Researcher: The site on this ANTAR domain-containing protein from Micromonosporaceae combines strands, whose backbone offers hydrogen bonds, with helices bearing greasy and charged side chains. How does a 74-residue minibinder satisfy both?

The target sequence is: PAAGRWPRFSAAAAEVGFAAVHALPMRLRSEVIGALNLFDTHPGALDQGKLRIGQALADVATIGLLQHRAVHRRDILTEQLQTALNSRVLIEQAKGVLAERLHVDVGEAFALLRNGARSRNRRLSDLAQAIVDGSEQLAPGTAANLSA

The starting binder is: MLIAIIALLLDKGELVAILAKLDSNGNITVDVVPITDEEKKKIKEEDGMYVFTLTDPDGDKFPVPVPKDAVKLQ

Modelled complex:
């Protein structure tokens, strides 16, 4: 995995207290527009949930770059990225929690999250936050659609 | 804590780092930090990558590898 691909960066990251590193180039069409670097303070390889979060961050950053090229303002870029990343990353995290807890794949976890937010008339990201921090739970109950 | 550092080349060759810190509760903070001329002068070159040392607003330092073809250094 990532540690084996970038051993020199892994050693440097460990010296500053990071246990895992993953680096990917970012492209828009044929142009390399940047690079994504993921660092984790917890030991162990980056799992698929964290890699999905990393991919979501890269996607949002690419969109933010395109918007920045239109307005040329770093403060607007920061606000746009904060807003987009909050909702996207929370949703990915909530999908991971639901998938693990309920033994469903992440597609089904997303459907549960979306339907739960819709039935509660709540923003998807708000419900995702509550699931991630443990203040709410989506219990399928007898959850026939989950078992069916 | 998961930390994502995204180095982007903006228009006119400006290089910035997007620093996203994600805690276990799902809280995210984002900073867009310019890579300074001083940091560009301290570039290390490893395996087809430039490696910058980013200093975040709290003073913590991070190695930031960037592919050479994403950065126009002369």
């Amino acid at each position: 995995p990532a540690a084996g691909r970038w051993p020199r960066f892994s050693a440097a990251a460990a010296e500053v207290g990071f246990a895992a590193v993953h680096a990917l180039p970012m492209r828009l069409r044929s142009e390399v527009i940047g690079a994504l670097n993921l660092f984790d303070t917890h030991p162990g390889a980056l799992d698929q949930g964290k890699l999905r979060i990393g991919q979501a961050l890269a996607d949002v950053a690419t969109i933010g770059l395109l918007q920045h090229r239109a307005v040329h303002r770093r403060d607007i870029l920061t606000e746009q990225l904060q807003t987009a990343l909050n909702s996207r990353v929370l949703i990915e995290q909530a999908k991971g929690v639901l998938a693990e807890r309920l033994h469903v794949d992440v597609g089904e976890a997303f459907a549960l999250l979306r339907n739960g937010a819709r039935s509660r008339n709540r923003r998807l990201s708000d419900l995702a936050q509550a699931i991630v921090d443990g203040s709410e739970q989506l219990a399928p109950g007898t959850a026939a659609n989950l078992s069916a | 804590m998961l930390i994502a550092i995204i180095a982007l080349l903006l228009d006119k060759g400006e290089l910035v780092a997007i620093l996203a810190k994600l805690d276990s509760n799902g809280n995210i903070t984002v900073d867009v930090v310019p890579i300074t001329d001083e940091e560009k002068k301290k570039i290390k070159e490893e395996d087809g990558m430039y490696v910058f040392t980013l200093t975040d607003p709290d003073g913590d330092k991070f190695p930031v590898p960037v592919p050479k073809d994403a950065v126009k250094l002369q």

Modeller: It pairs its first strand with the target's Ile33 to Thr41 stretch and lays hydrophobic side chains against the surrounding helices. Every structure and outcome here is computed, and none has been measured. Mutations are always in the binder, and each trial is compared with the parent, the best design so far.

Researcher: In which direction does L22I/N25D/A70L push binding?

Modeller: Nowhere, by prediction, so the parent stays. In a binder loop, Leu70 extends alanine's contact with target Val32 to Ile33 and Gly34. But Ile22 loses leucine's packing against target Ile53, Val89 and Gln93, and Asp25 finds no lasting partner. Gain and loss may cancel.

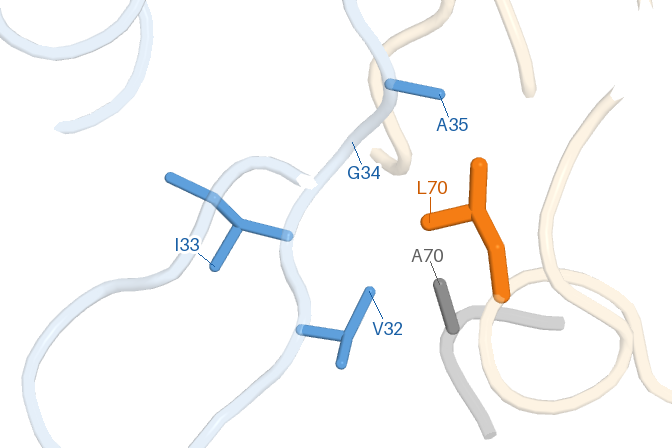
A70L beside target Val32, Ile33, Gly34 and Ala35, with the old side chain gray, the new one orange and target residues blue. Each close-up shows one of several predicted models, with close polar atoms joined by dashes; a bond that most other predictions lack is treated as absent in the text.

Researcher: Would I3V/L10D/I28P/P65L likely compromise the binder's hold?

Modeller: Unlikely; the predicted hold tightens, and this becomes the parent. Val3 adds target Phe39 to its Phe18 contact, Pro28 adds Leu85 and a backbone hydrogen bond to Gln82, and Leu65 reaches Trp6 as well as Phe9. Better hydrophobic coverage may outweigh Asp10 leaving target His68 and the loss of backbone pairing at binder positions 7 and 9, though no mutation is isolated.

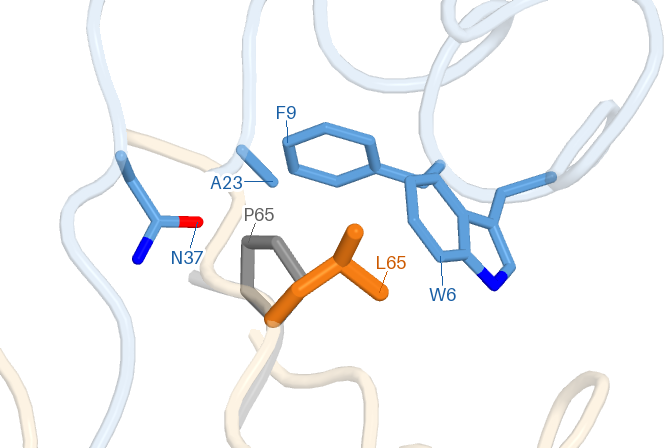
P65L beside target Trp6, Phe9, Ala23 and Asn37.

Researcher: Does V64N/D69M improve binding, or is it a liability?

Modeller: It's a severe predicted liability. The binder's Val64 and Asp69 only graze the target, and the variant cannot be placed reliably, so contacts offer no explanation. Asparagine may suit the strand at position 64 less well than valine.

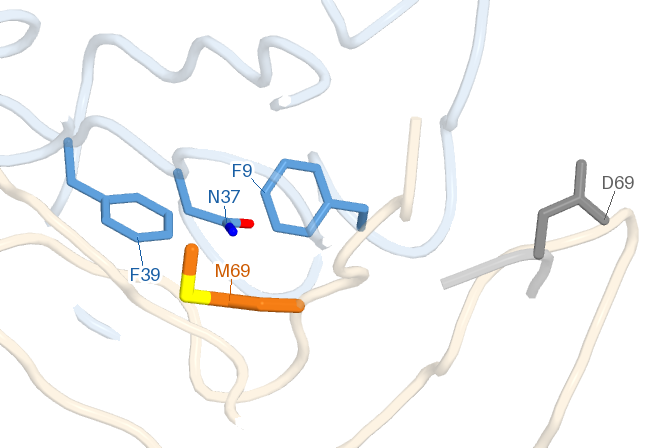
D69M, with the variant laid onto the earlier design's pose and target Phe9, Asn37 and Phe39 drawn.

Researcher: Is L2A/V51I/V64I an upgrade over the parent?

Modeller: No, it's a predicted downgrade. Ile51 adds target Arg8 to its Phe9 contact, and Ile64 stays peripheral. Ala2 loses leucine's light touch on target Leu46 and Ile53, so shortening that first-strand side chain may contribute.

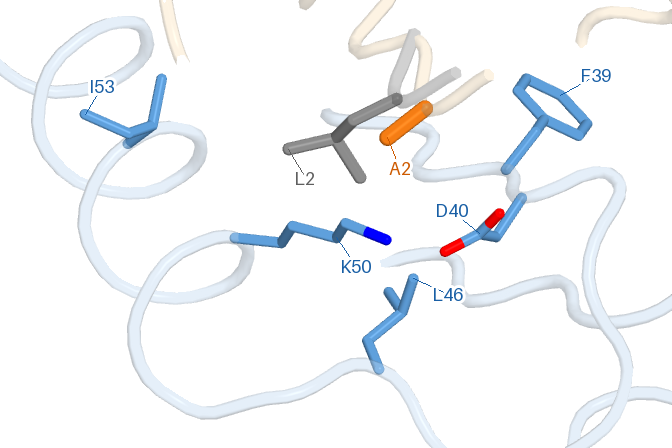
L2A beside target Phe39, Asp40, Leu46, Lys50 and Ile53.

Researcher: In what direction, if any, would L2M/S24D/D69H move binding?

Modeller: Upward in the prediction, and all three are carried forward. Met2 settles against target Lys50 and Ile53, which leucine only brushed, while Asp24 and His69 remain marginal. The binder's Glu46 also gains a backbone hydrogen bond to target Trp6. Methionine's flexible reach is a plausible cause, but it isn't tested alone.

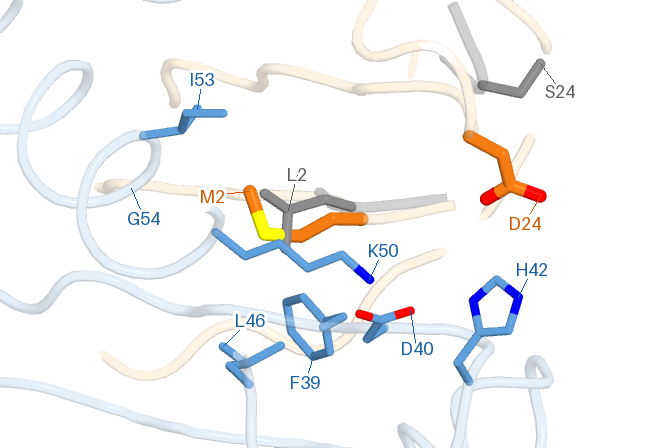
L2M and S24D with target Phe39, Asp40, His42, Leu46, Lys50, Ile53 and Gly54.

Researcher: How does E46H affect recognition of the target?

Modeller: Predicted recognition suffers badly, and the parent stands. The binder's Glu46 lies against target Trp6 and Arg8, with hydrogen bonds to Trp6 and the backbone of Arg8 and Phe9. His46 merely skims Arg8. A carboxylate suits exposed backbone NH groups near the start of a helix, a role histidine apparently cannot fill.

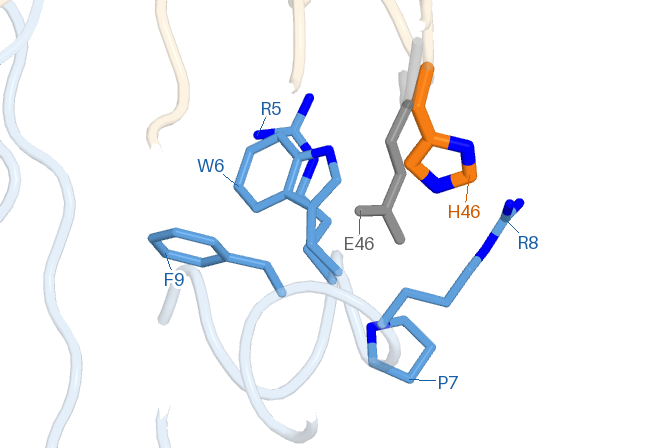
E46H beside target Arg5, Trp6, Pro7, Arg8 and Phe9.

Researcher: Which way does M49F/V64M push binding?

Modeller: Downward, as modelled. Phe49 meets target Trp6 just as methionine did, and Met64 remains peripheral. Elsewhere, hydrogen bonds from binder Ile5 to target Asn37 and from binder Glu46 to target Trp6 disappear, suggesting an indirect disturbance.

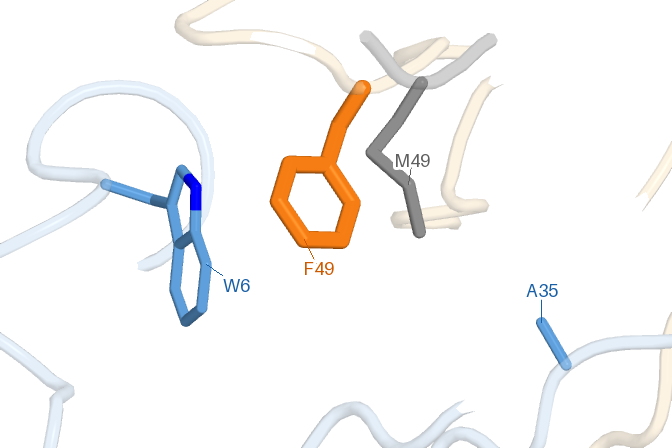
M49F beside target Trp6 and Ala35.

Researcher: Would D10K/D24N/E46Y likely weaken the hold?

Modeller: Yes, the predicted hold is far weaker. Tyr46 still lies against target Trp6 and Arg8 and bonds to Arg8, but loses glutamate's bonds to the target backbone. Lys10 gives up aspartate's contact with target Val71, and Asn24 changes little. The loss at 46 echoes E46H, though Lys10 may share the blame.

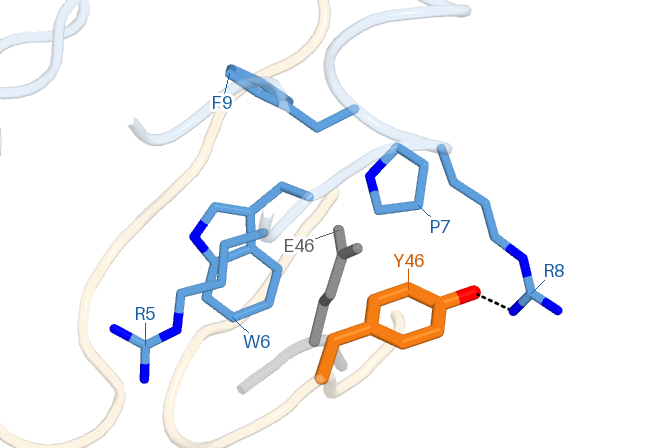
E46Y beside target Arg5, Trp6, Pro7, Arg8 and Phe9.

Researcher: Does M1Q/A20G help binding, or is it a liability?

Modeller: It's a predicted liability. Gln1 keeps the backbone bonds to target Thr41 but loses methionine's contact with Phe18. Gly20, lacking alanine's methyl, hardly reaches target Leu57. Both remove nonpolar contact, and glycine may also loosen the binder's second strand.

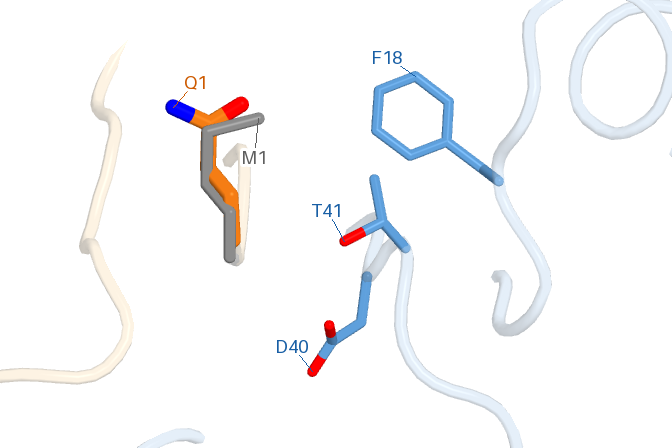
M1Q beside target Phe18, Asp40 and Thr41.

Researcher: Is A4N/P67Q an upgrade?

Modeller: No, it's a steep predicted downgrade, with no dependable bound structure. In the parent, Ala4 sits near target Leu36, Leu38 and Leu57, while Pro67 rests against target Val32, Gly34 and Ala35. Larger polar amides probably fit poorly in these nonpolar surroundings, but either mutation could be responsible.

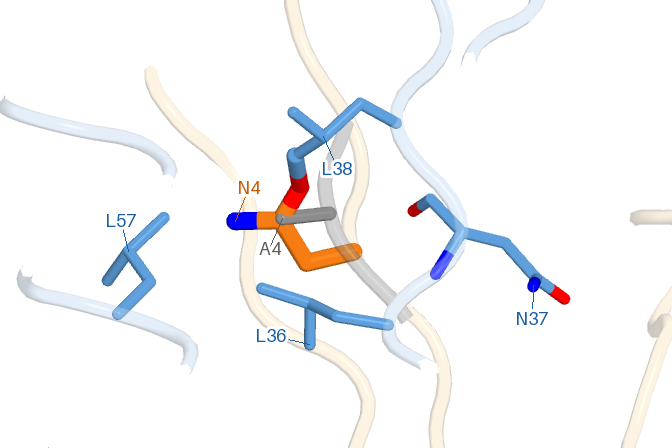
A4N beside target Leu36, Asn37, Leu38 and Leu57.

Researcher: Where, if anywhere, would V30F move binding?

Modeller: Predicted binding stays put, and so does the parent. From the binder's third strand, Phe30 contacts the same target Leu81, Gln82 and Leu85 as valine, but loses the backbone bond to Gln82. The ring seems tolerated without adding anything useful.

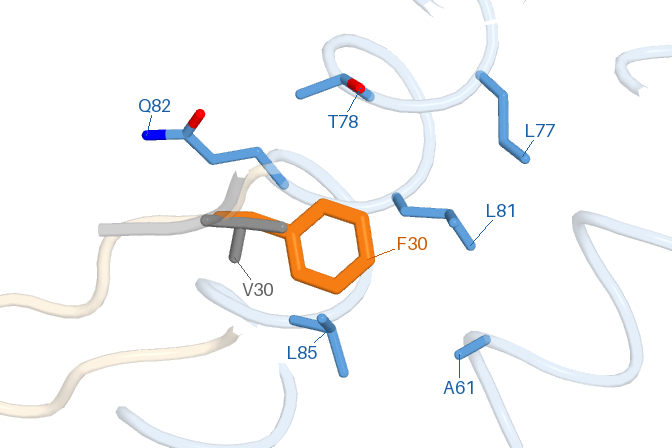
V30F beside target Ala61, Leu77, Thr78, Leu81, Gln82 and Leu85.

Researcher: What does M2Q/I5T/M49Y/P63Y do to recognition?

Modeller: Predicted recognition falls sharply, and the binder finds no convincing placement. All four positions make nonpolar contacts in the parent: Met2 with target Lys50 and Ile53, Ile5 with Phe39, Met49 with Trp6, and Pro63 with Phe9, Ala12, Ala13 and Phe39. Added polarity or bulk could spoil any of them.

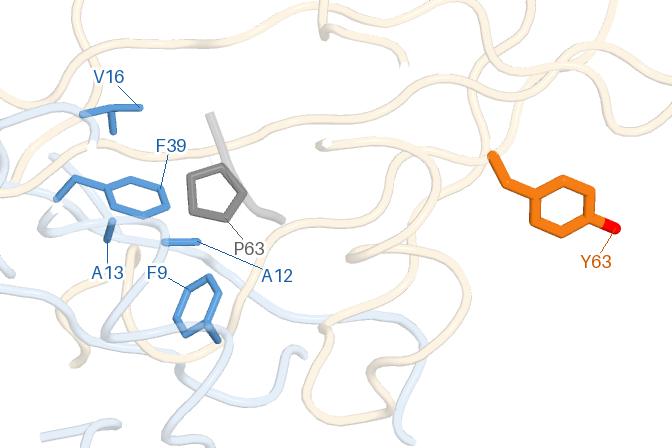
P63Y, with the variant laid onto the earlier design's pose, beside target Phe9, Ala12, Ala13, Val16 and Phe39.

Researcher: In which direction does A7I/I18M/N25I/P63T push binding?

Modeller: Far downward, in the model. Ile7 gains backbone pairing with target Ala35, but Met18 loses target Leu81 and Ile25 has no stable partner. Thr63 trades proline's nonpolar contacts for hydrogen bonds to the backbone of target Val16 and Phe18. The new bonds apparently fail to repay the lost packing.

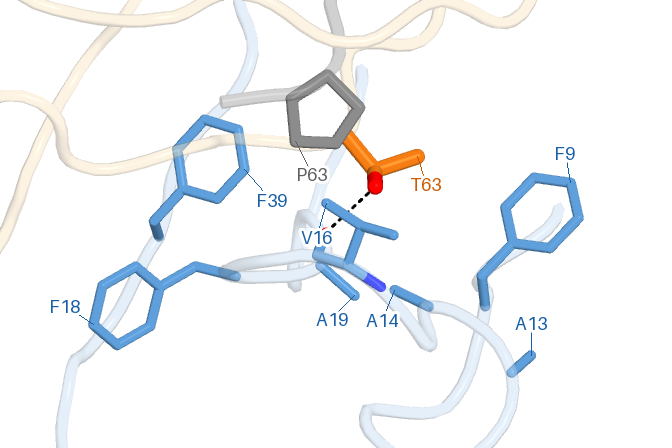
P63T beside target Phe9, Ala13, Ala14, Val16, Phe18, Ala19 and Phe39.

Researcher: Would P63W/V64Y likely compromise the hold?

Modeller: Yes, severely by prediction, leaving no trustworthy arrangement of the pair. The binder's compact Pro63 fits between the target's Phe9 helix and Phe39, where tryptophan may be too large. Tyr64 adds further bulk at a position that had little contact.

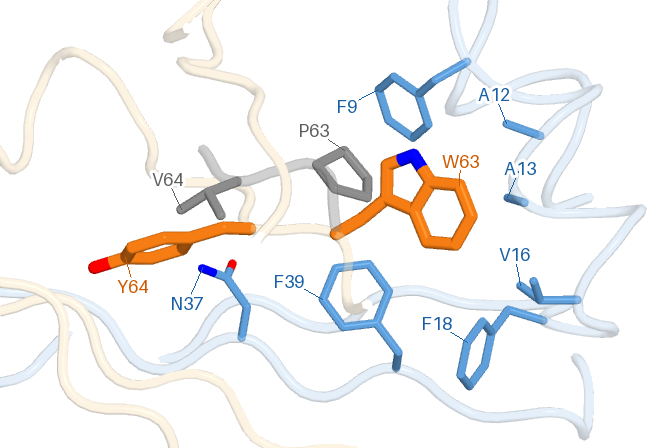
P63W and V64Y with target Phe9, Ala12, Ala13, Val16, Phe18, Asn37 and Phe39.

Researcher: Is P63Y alone an improvement or a liability?

Modeller: It's a large predicted liability. Tyr63 keeps target Phe9 and Ala12 but loses Ala13 and Phe39, and the binder's Ile5 and Glu46 lose hydrogen bonds to target Asn37 and Trp6. This isolates position 63 and suggests that proline's compact shape helps seat the surrounding interface.

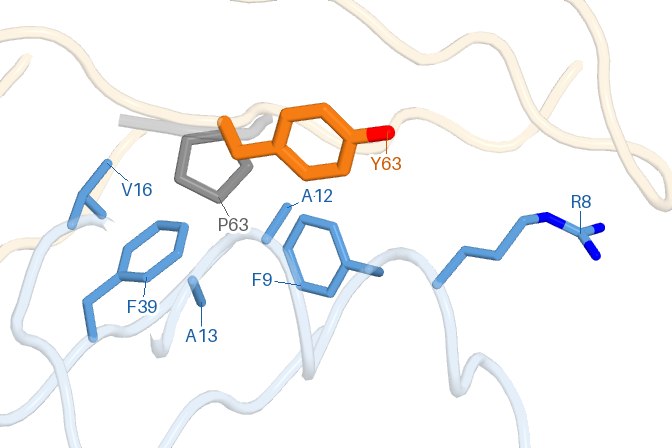
P63Y beside target Arg8, Phe9, Ala12, Ala13, Val16 and Phe39.

Researcher: Is L8F an upgrade over the parent?

Modeller: No, it's a predicted sideways move, and isn't kept. Phe8, on the first strand, retains target Leu65 and adds Arg73, Arg74 and Leu77. However, binder Ile6 loses target Leu57 and Ala58, so the ring may redistribute packing without improving it.

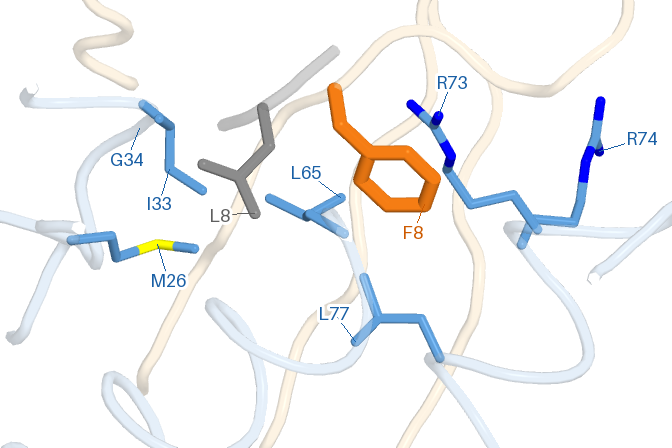
L8F beside target Met26, Ile33, Gly34, Leu65, Arg73, Arg74 and Leu77.

Researcher: In what direction would A70L alone move binding?

Modeller: Upward, as computed, making this the parent. Leu70 keeps alanine's contact with target Ile33 and adds Gly34, while neighbouring His69 gains a hydrogen bond to the backbone of target Val32. The larger side chain probably helps seat this loop. In the first trial, its companion mutations or the different parent may have masked the benefit.

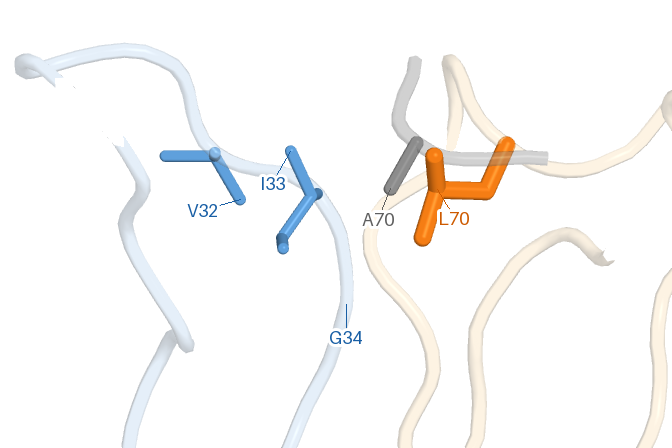
A70L beside target Val32, Ile33 and Gly34.

Researcher: How does V3Q/L8I/K61R affect recognition?

Modeller: Predicted recognition suffers greatly, and the binder sits differently. Gln3 keeps its backbone pairing but loses side-chain contact with target Phe39, and Ile8 loses target Leu65. Arg61 makes firmer contact with target Val16, which apparently cannot offset the weaker packing along the first strand.

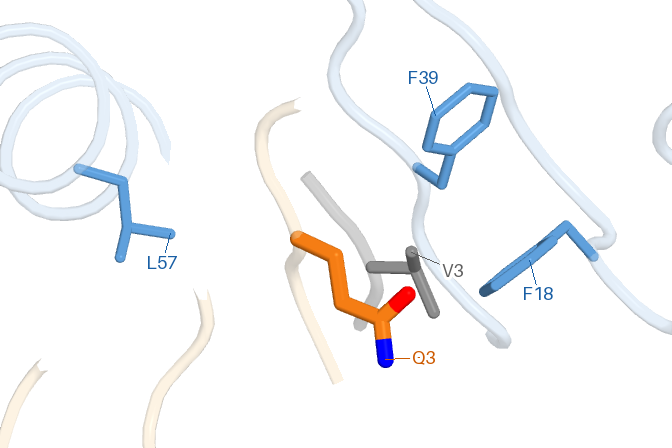
V3Q beside target Phe18, Phe39 and Leu57.

Researcher: Which way does A7M/L8M push binding?

Modeller: Upward by prediction, and both are kept. Met7 preserves alanine's backbone pairing with target Ala35, while Met8 adds target Met26 and Ala61 to leucine's Leu65 contact. A flexible, unbranched chain seems to suit this hydrophobic patch, though the two mutations aren't separated.

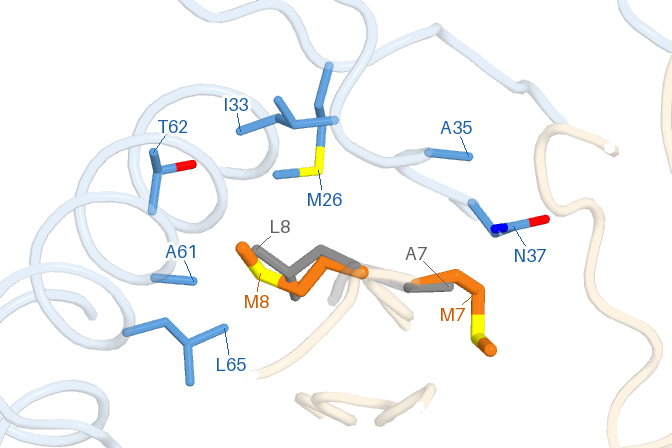
L8M and A7M with target Met26, Ile33, Ala35, Asn37, Ala61, Thr62 and Leu65.

Researcher: Which design is best overall?

Modeller: That one, carrying L2M/I3V/A7M/L8M/L10D/S24D/I28P/P65L/D69H/A70L. It is predicted to bind far better than the start, with a confidently modelled interface.

Its sequence is: MMVAIIMMLDDKGELVAILAKLDDNGNPTVDVVPITDEEKKKIKEEDGMYVFTLTDPDGDKFPVLVPKHLVKLQ

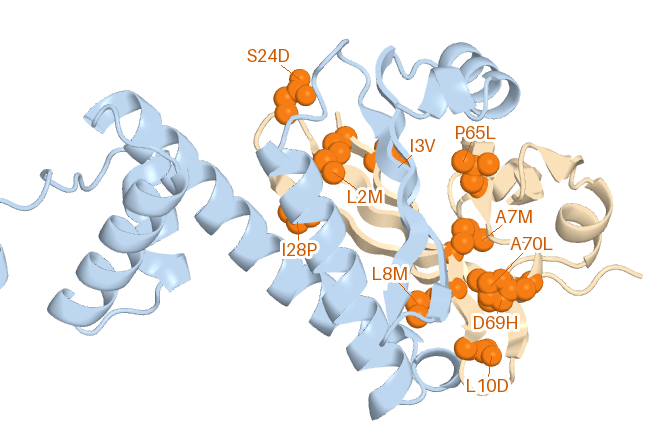
The whole final complex, with the target pale blue, the binder pale orange and side chains that differ from the start as orange spheres.

Researcher: What does this target want from a binder?

Modeller: The predictions favor a strand whose backbone, at binder positions 1, 3, 5 and 7, pairs with target Thr41, Phe39, Asn37 and Ala35. Its side chains are best nonpolar: valine at 3 and isoleucine at 5 against the target's aromatic rings, isoleucine at 6 against Leu36 and Leu57, and flexible methionines at 2 and 8, though those methionines come from combined mutations. The binder's Ile18, Pro28, Val30 and Val32 cover the target helix around Leu81.

Single mutations give the clearest support, favoring glutamate at 46 for the backbone of target Arg8 and Phe9, compact proline at 63 between Phe9 and Phe39, and leucine at 70 against Ile33. Nearby, binder Leu65 covers target Trp6 and Phe9, and Pro67 rests on the target's strand.

The predictions argue against replacing Glu46 or Pro63 and, less directly, against altering Val64 or putting polar side chains into nonpolar contacts. Phenylalanine at 8 or 30 brings no predicted gain, so fit appears to matter more than size.